Student: The target is a nucleotidyltransferase domain-containing protein from Micrococcaceae, and the binder is a 73-residue minibinder.
Target sequence: MGSPKWREQPIQVTLFGSAARREMRHDSDIDLLFIVADGVGDQLYEAISDLAIDAYRLTGNDVRPMVYEVAEVHPAPIFDSIGREGVHIFGDSHWLSRQLNALTTPSLMPT
Starting binder sequence: PSLYYARRIASSLEELFAAPPGMTPKRALRLYRIYRKAAQRAIPPDASPEEVAEVERLLERAYQSELRRIRRQ

Here is the predicted structure of the unmutated complex.
């Protein structure tokens, strides 16, 4: 495996929604969470757009990317659902859960 | 090829903006640019200028509506 040519790879890609719950039908949407590094360039965003249309052409299902930079991840019901029901696609399969756990742990800094 | 998928991309952006909170102007612009690029790619090369304008208008309307919602917060 050669060295990465993709400085702007997503950190984590996770399938969520009805497809992840195994409720998928021929006309179901494919919902994808992308976690990306802070300040990622336009090339990755264009690649995500290309992935969405290419996957539609291959499957006949709409593909709906939801994209967050690392600093934008915060506790929210959507991330709890993804943590419970998500299907790993690419990258670090545990990044989201580790980040949410860190964000919900109270600070121990002295006052 | 029809405008069907291009219109569905616009609907998907609108639905994404209506979903749970956490949207910032930065994230809204990012998602708008991603979905607009995908929609532009989905438009058939023989689409009329009016059909192209319709798709672009749907996407821009979703984006501007989300900016107005963010400003009210």
């Amino acid at each position: 495996m050669g060295s990465p040519k993709w400085r702007e790879q997503p950190i984590q890609v996770t399938l969520f929604g009805s497809a992840a719950r195994r409720e998928m039908r021929h006309d179901s949407d494919i919902d994808l969470l992308f976690i990306v590094a802070d300040g990622v360039g336009d090339q990755l965003y264009e690649a995500i757009s290309d992935l969405a249309i290419d996957a539609y052409r291959l499957t006949g299902n709409d593909v709906r990317p939801m994209v967050y930079e690392v600093a934008e991840v915060h506790p929210a019901p959507i991330f709890d659902s993804i943590g419970r029901e998500g299907v790993h696609i690419f990258g670090d399969s545990h990044w989201l859960s580790r980040q949410l756990n860190a964000l919900t742990t109270p600070s121990l800094m002295p006052t | 090829p029809s405008l069907y998928y291009a219109r569905r991309i616009a609907s998907s952006l609108e639905e994404l903006f209506a979903a749970p909170p956490g949207m910032t102007p930065k994230r809204a612009l990012r998602l708008y640019r991603i979905y607009r690029k995908a929609a532009q790619r989905a438009i058939p090369p023989d689409a009329s200028p009016e059909e192209v304008a319709e798709v672009e208008r749907l996407l821009e309307r979703a984006y501007q509506s989300e900016l107005r919602r963010i400003r009210r917060q």
All that is said here about binding is read from predicted structures; nothing has been measured. The first variant puts methionine in place of Pro1, in the loop ahead of helix 1. How does it fare?

Tutor: It comes out ahead in the prediction, by a plain margin, and becomes the running best. Pro1 has no steady contact with the target, whereas Met1 lies against the target's Ile53, Tyr56 and Arg57. A long, flexible, greasy side chain probably suits that patch. One contact goes: the backbone hydrogen bond from the binder's Arg41 to the target's Arg57.

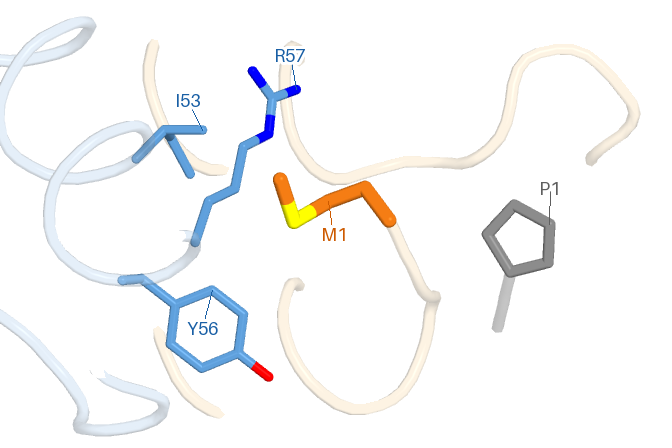
Methionine in place of Pro1, with the old side chain in gray, the new one in orange and the target's Ile53, Tyr56 and Arg57 in blue. Each close-up shows one of several predicted models, with close polar atoms joined by dashes; some don't hold up in repeat predictions, and the text doesn't count them.

Student: With Met1 kept, the next swap is phenylalanine in place of Tyr35, in helix 2. The two differ only by a hydroxyl. What happens?

Tutor: The variant is expected to be a much weaker binder, so the running best stays. Tyr35 rests against the target's Arg64 and Pro65, and its side chain hydrogen-bonds to the backbone of Pro65. Phenylalanine keeps the ring but cannot make that bond, which may be what hurts. The prediction settles on no reliable placement for the variant, so there are no new contacts to compare.

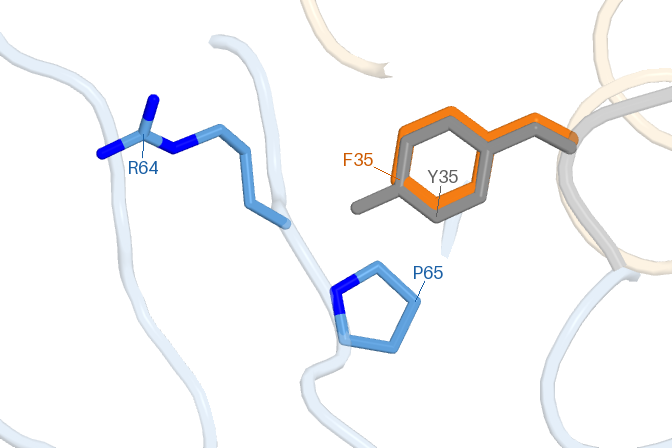
Phenylalanine in place of Tyr35, beside the target's Arg64 and Pro65.

Student: Now helix 1: asparagine in place of Glu15. Does the running best change?

Tutor: No, the variant is far inferior by the score. Glu15 forms a salt bridge with the target's Arg64, though it also sits near Asp29, a like charge. Asn15 only grazes Arg64 and Pro65, perhaps because its side chain is shorter. The whole pose shifts too: Met1 loses Tyr56 and Arg57, and Tyr5 loses Ile53, while the binder's Arg27 gains a salt bridge with the target's Glu72.

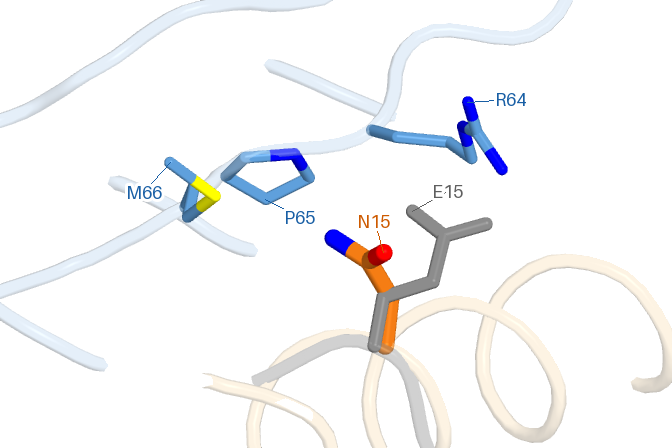
Asparagine in place of Glu15, near the target's Arg64, Pro65 and Met66, with the old binder laid onto the new pose.

Student: Near the start of helix 1, glutamate goes in place of Tyr5. What does an acid do there?

Tutor: It is predicted to diminish binding greatly, and the running best stands. Tyr5 touches the target's Ile53, Tyr56 and Asp62, and its side chain hydrogen-bonds to the backbone of Val63. Glu5 still meets Ile53 and Tyr56 and gains a salt bridge with Arg57, but loses Asp62 and Val63. Repulsion between two acids, Glu5 and Asp62, is a likely cost. The pose moves as well, and Met1 again gives up Tyr56 and Arg57.

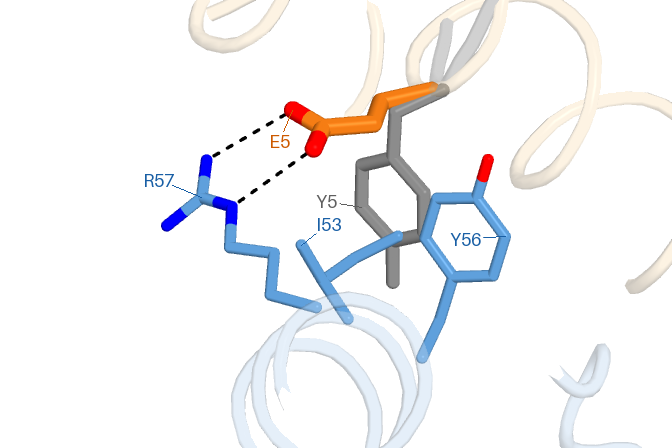
Glutamate in place of Tyr5, with the target's Ile53, Tyr56 and Arg57, the old binder laid onto the new pose.

Student: Two swaps come together in helix 2: alanine in place of Ile34 and arginine in place of Lys37. Is the pair a gain?

Tutor: The pair falls far behind in the prediction, so neither swap is carried forward. Ile34 fills a spot among the target's Tyr45, Ser49 and Val67, and its backbone hydrogen-bonds to Ser49; Lys37 lies against Glu46 and Ser49. Alanine is much smaller and would leave part of that spot empty, but this variant cannot say which swap does the damage. It has no trustworthy pose.

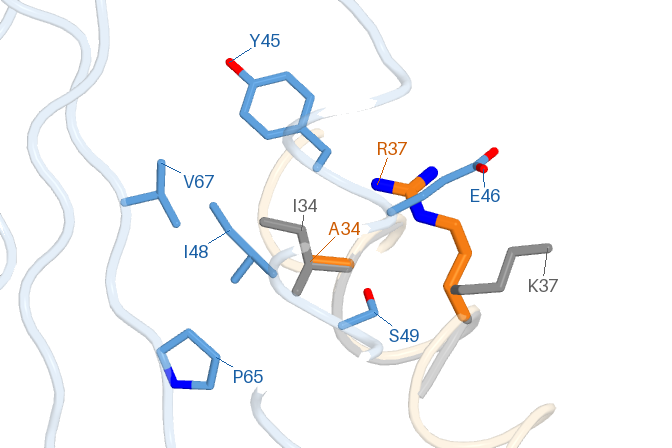
Alanine in place of Ile34 and arginine in place of Lys37, laid onto the earlier pose, with the target's Tyr45, Glu46, Ile48, Ser49, Pro65 and Val67.

Student: Another pair spans both helices: tyrosine in place of Leu16 in helix 1, and valine in place of Arg33 in helix 2. What is the verdict?

Tutor: This variant is expected to bind far more weakly, and the running best is unchanged. Leu16 makes only light contact with the target's Arg64, Pro65 and Met66. Arg33 forms a salt bridge with Asp42, which an uncharged valine cannot replace. That loss is a plausible cause, but the swaps are not separated and the new pose is unreliable.

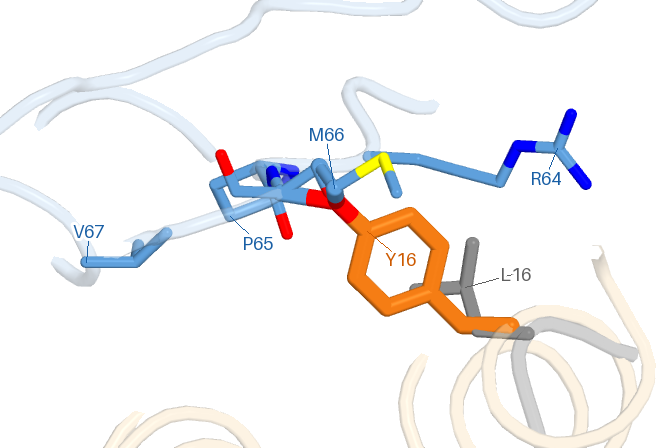
Tyrosine in place of Leu16, near the target's Arg64, Pro65, Met66 and Val67.

Student: Methionine goes in place of Arg30, in the middle of helix 2. Can a greasy chain of similar length stand in?

Tutor: Not by the score, which makes it far inferior. Arg30 is busy: its side chain hydrogen-bonds to the target's Tyr45 and to the backbone of Val67, forms salt bridges with Glu69 and Glu72, and lies along Tyr45, Val67 and Glu69. Methionine has no charge to offer the two glutamates, a likely reason for the drop. No dependable pose emerges, and Arg30 stays.

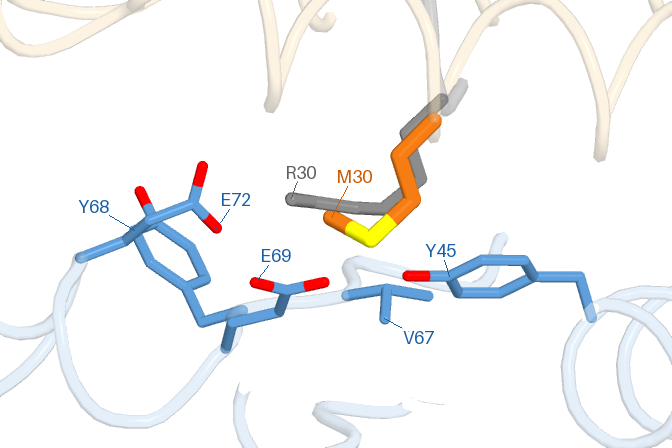
Methionine in place of Arg30, with the target's Tyr45, Val67, Tyr68, Glu69 and Glu72.

Student: Further along helix 2, methionine replaces Ala38. Does the larger side chain fit?

Tutor: It does in the model, and the variant is predicted to boost binding plainly. It becomes the running best, carrying Met1 and Met38. Ala38 touches the target's Ser49 and Ile53; Met38 keeps both and adds Ala52 and Pro65. The extra nonpolar surface probably helps. Tyr5 lets go of Ile53, and the binder's Arg41 no longer crowds the target's Arg57.

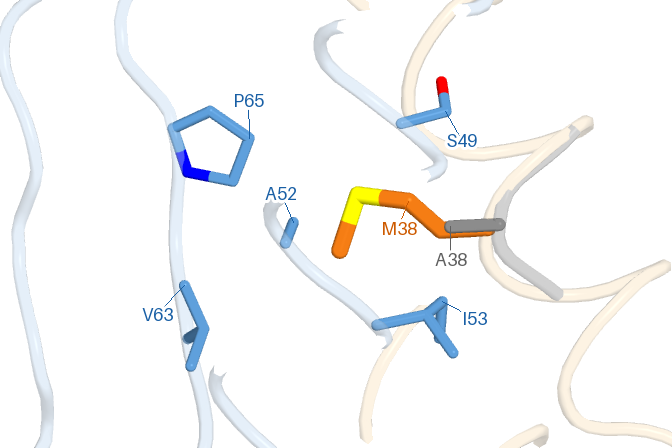
Methionine in place of Ala38, among the target's Ser49, Ala52, Ile53, Val63 and Pro65.

Student: Back to position 34, this time with arginine in place of Ile34 and nothing else altered. How does that compare?

Tutor: It lands far behind in the prediction, and Ile34 is retained. The isoleucine sits against the target's Tyr45 and Val67, with its backbone bonded to Ser49. A long, charged side chain is probably a poor match for that largely nonpolar spot. The new pose is too uncertain to show where Arg34 would go.

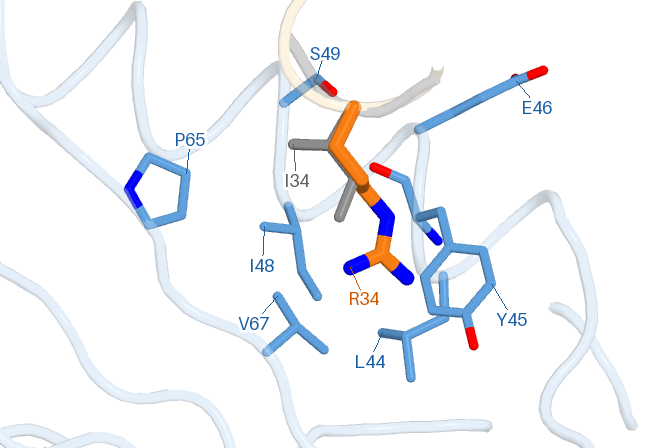
Arginine in place of Ile34, laid onto the earlier pose, with the target's Leu44, Tyr45, Glu46, Ile48, Ser49, Pro65 and Val67.

Student: The next variant pairs glutamine in place of Arg30 with glycine in place of Arg41, both in helix 2. Is polarity without charge enough?

Tutor: Together they are predicted to diminish binding severely, so both arginines remain. Gln30 keeps only its contact with the target's Tyr45, losing Val67, Glu69 and Glu72. Arg41 gives up its salt bridge with Asp50, though Gly41's backbone bonds to Arg57. Lost charge pairing is the likely theme, but the two swaps share the blame.

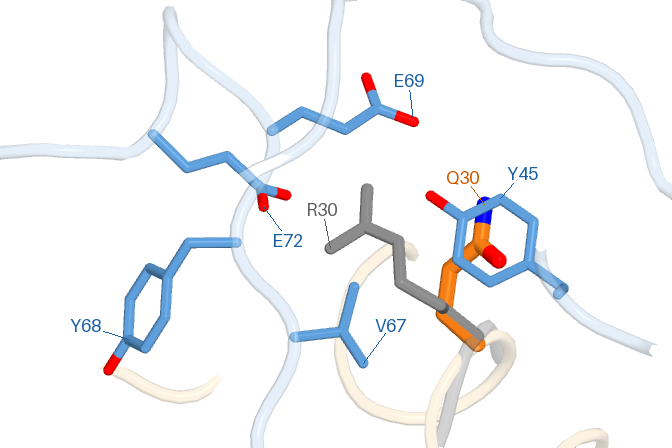
Glutamine in place of Arg30, beside the target's Tyr45, Val67, Tyr68, Glu69 and Glu72.

Student: Position 5 returns, with glutamine in place of Tyr5. Better, worse or level?

Tutor: Level: the score barely separates it from the running best, which stays. Gln5 still touches the target's Tyr56 but loses Asp62 and the hydrogen bond to the backbone of Val63, while the binder's Arg8 now rests against Asp62. So that bond seems dispensable. Since neutral glutamine is tolerated and glutamate was not, negative charge looks like the problem here.

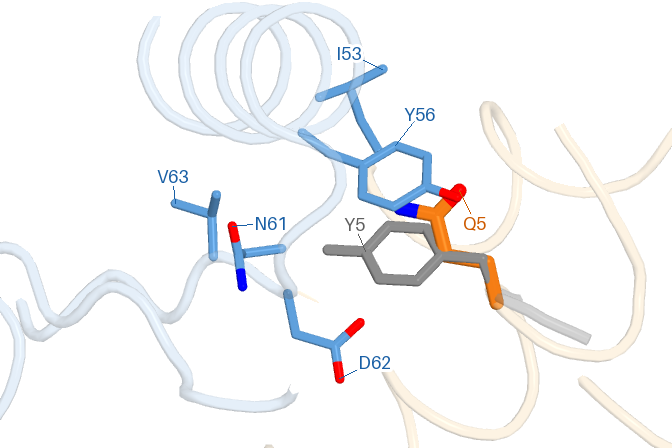
Glutamine in place of Tyr5, with the target's Ile53, Tyr56, Asn61, Asp62 and Val63.

Student: Phenylalanine in place of Ile34 is still nonpolar, only bigger. Does it work?

Tutor: It is expected to be a far weaker binder, and Ile34 stays. On paper Phe34 touches more of the target: Tyr45, Ile48, Ser49, Pro65 and Val67. Yet the backbone bond to Ser49 is gone, and so are Arg27's bond to Tyr68, Arg30's to Tyr45 and Arg33's salt bridge with Asp42. The ring may simply be too bulky, pushing its neighbours off their partners.

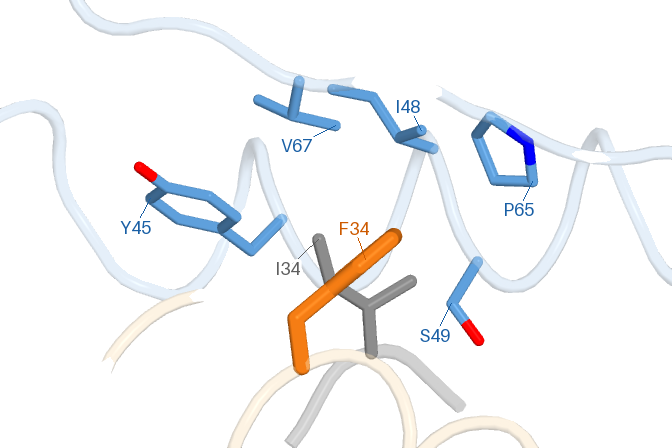
Phenylalanine in place of Ile34, among the target's Tyr45, Ile48, Ser49, Pro65 and Val67.

Student: Arginine now goes in place of Met38. Could a charge improve on methionine?

Tutor: The variant is far inferior by the score, so Met38 holds. The contacts do not explain it. Arg38 still touches the target's Ser49, Ala52, Ile53 and Pro65, and adds a salt bridge with Asp62 and a side-chain bond to the backbone of Val63. Tyr5 trades its own Val63 bond for one to Asp62. New contacts do not guarantee a better prediction.

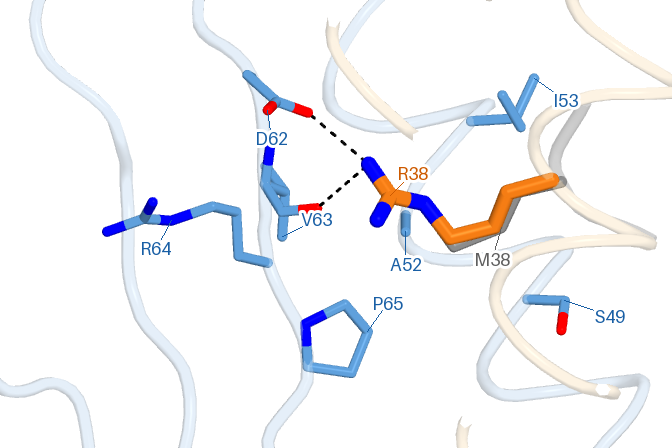
Arginine in place of Met38, with the target's Ser49, Ala52, Ile53, Asp62, Val63, Arg64 and Pro65.

Student: Phenylalanine in place of Tyr35 comes round again, now with Met38 present. Does the new background matter?

Tutor: Hardly; it again drops far behind in the prediction. This time there is a pose to inspect. Phe35 still rests against the target's Pro65, but the hydrogen bond to that residue's backbone is missing, which fits the earlier suspicion about the hydroxyl. Arg33 also loses its salt bridge with Asp42, so the bond may not be the whole story.

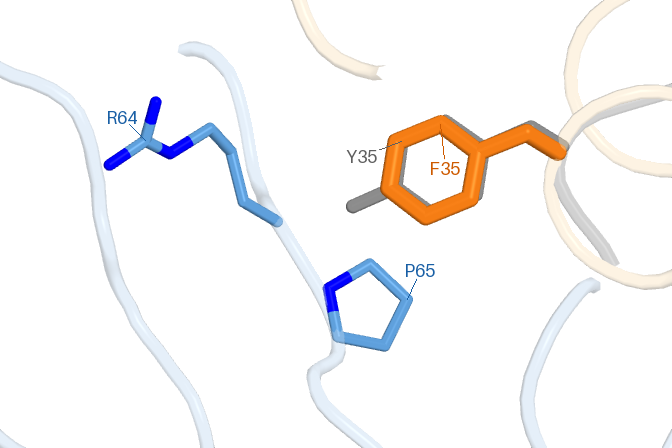
Phenylalanine in place of Tyr35 in the Met38 background, beside the target's Arg64 and Pro65.

Student: Alanine goes in place of Arg27, in helix 2. What does trimming it do?

Tutor: Next to nothing: predicted binding is about the same, and the running best keeps Arg27. The arginine hydrogen-bonds to the target's Tyr68 and lies against Tyr68 and Glu72; Ala27 just grazes Glu72. Arg30 loses its bond to Tyr45 as well. These contacts appear to add little to the score.

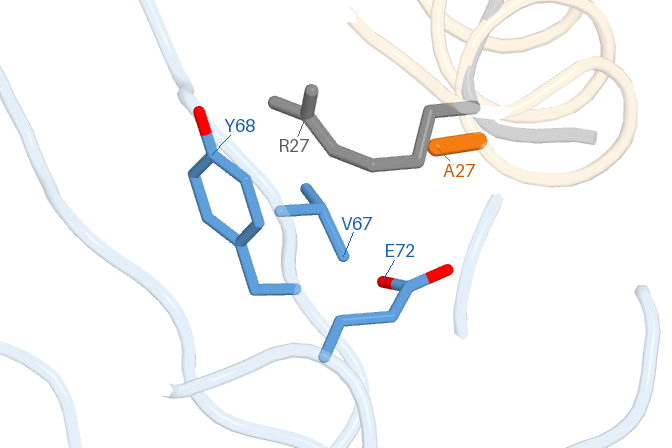
Alanine in place of Arg27, near the target's Val67, Tyr68 and Glu72.

Student: Another pair: glutamine in place of Glu15 in helix 1, and alanine in place of Arg41 in helix 2. Where does it land?

Tutor: On a par with the running best, so neither swap is adopted. Gln15 swaps the salt bridge with the target's Arg64 for a hydrogen bond. Ala41 loses the salt bridge with Asp50 but touches Ile53. Glutamine is longer than the asparagine that failed at 15, so reach may matter more than charge there, unless one swap is masking the other.

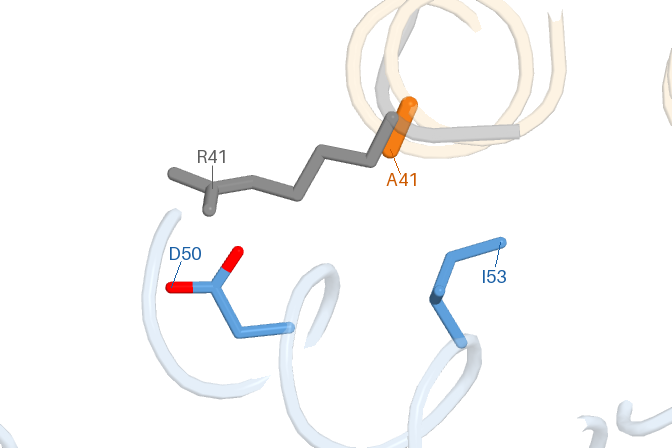
Alanine in place of Arg41, near the target's Asp50 and Ile53.

Student: The last variant has arginine in place of both Lys26 and Lys37, in helix 2. Does changing one basic residue for another count?

Tutor: It does: the variant is superior by the score, plainly so, and becomes the running best. Arg26 keeps the salt bridge that Lys26 has with the target's Glu69. Arg37 goes beyond Lys37's contact with Ser49, adding Glu46, a side-chain bond to that residue's backbone and a salt bridge with Asp50. Arginine can form more hydrogen bonds than lysine, which may help at 37, but the two swaps are not tested apart.

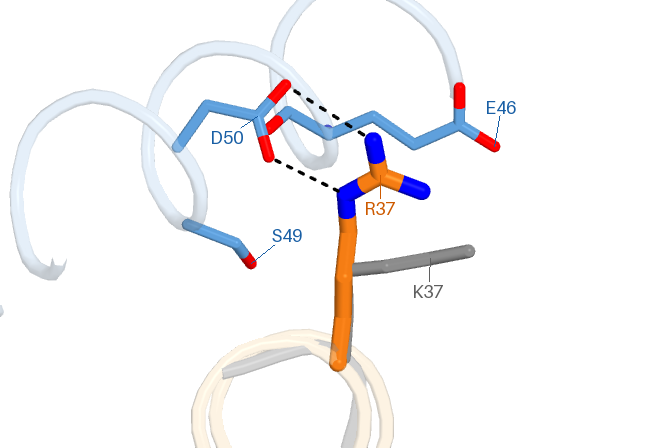
Arginine in place of Lys37, with the target's Glu46, Ser49 and Asp50.

Student: So which design finishes on top?

Tutor: This last one, with Met1, Arg26, Arg37 and Met38. It is predicted to be a far stronger binder than the start.
Final binder sequence: MSLYYARRIASSLEELFAAPPGMTPRRALRLYRIYRRMAQRAIPPDASPEEVAEVERLLERAYQSELRRIRRQ

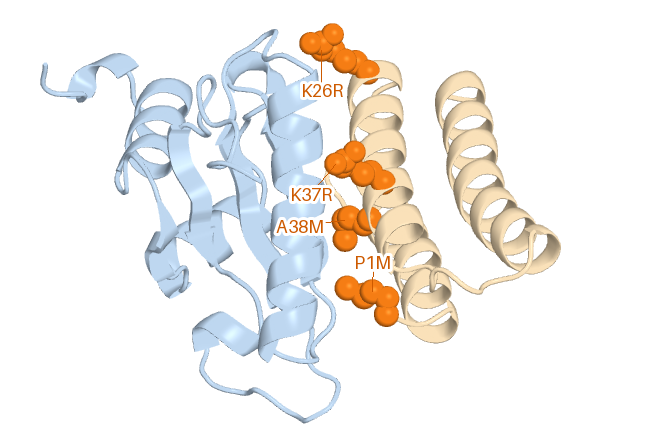
The whole final complex, with the target in pale blue, the binder in pale orange and the side chains that differ from the start as orange spheres.

Student: What, then, does this target want from a binder?

Tutor: The predictions favor a helix 2 that mixes a snug nonpolar core with well-placed positive charge. Position 34 wants isoleucine: arginine and phenylalanine each fail alone, and alanine fails in a pair. Position 35 wants tyrosine, hydroxyl included. Position 30 wants arginine, facing the target's Glu69 and Glu72; methionine fails alone, glutamine alongside another swap. Position 38 favors methionine over both alanine and arginine, and methionine at position 1 helps cover Ile53 and Tyr56.

Arginines at 26 and 37 help as a pair, near Glu69 and Asp50. Position 15 seems to need a polar side chain long enough to reach Arg64, though the evidence for glutamine comes from a pair. Position 5 accepts tyrosine or glutamine, but an acid near Asp62 is best avoided. Position 27 tolerates alanine, and 41 apparently does too, though only in a pair. Leu16 and Arg33 remain unresolved, having been changed only together. Above all, avoid judging a swap by its number of contacts: Phe34 and Arg38 both gain some and still score far worse.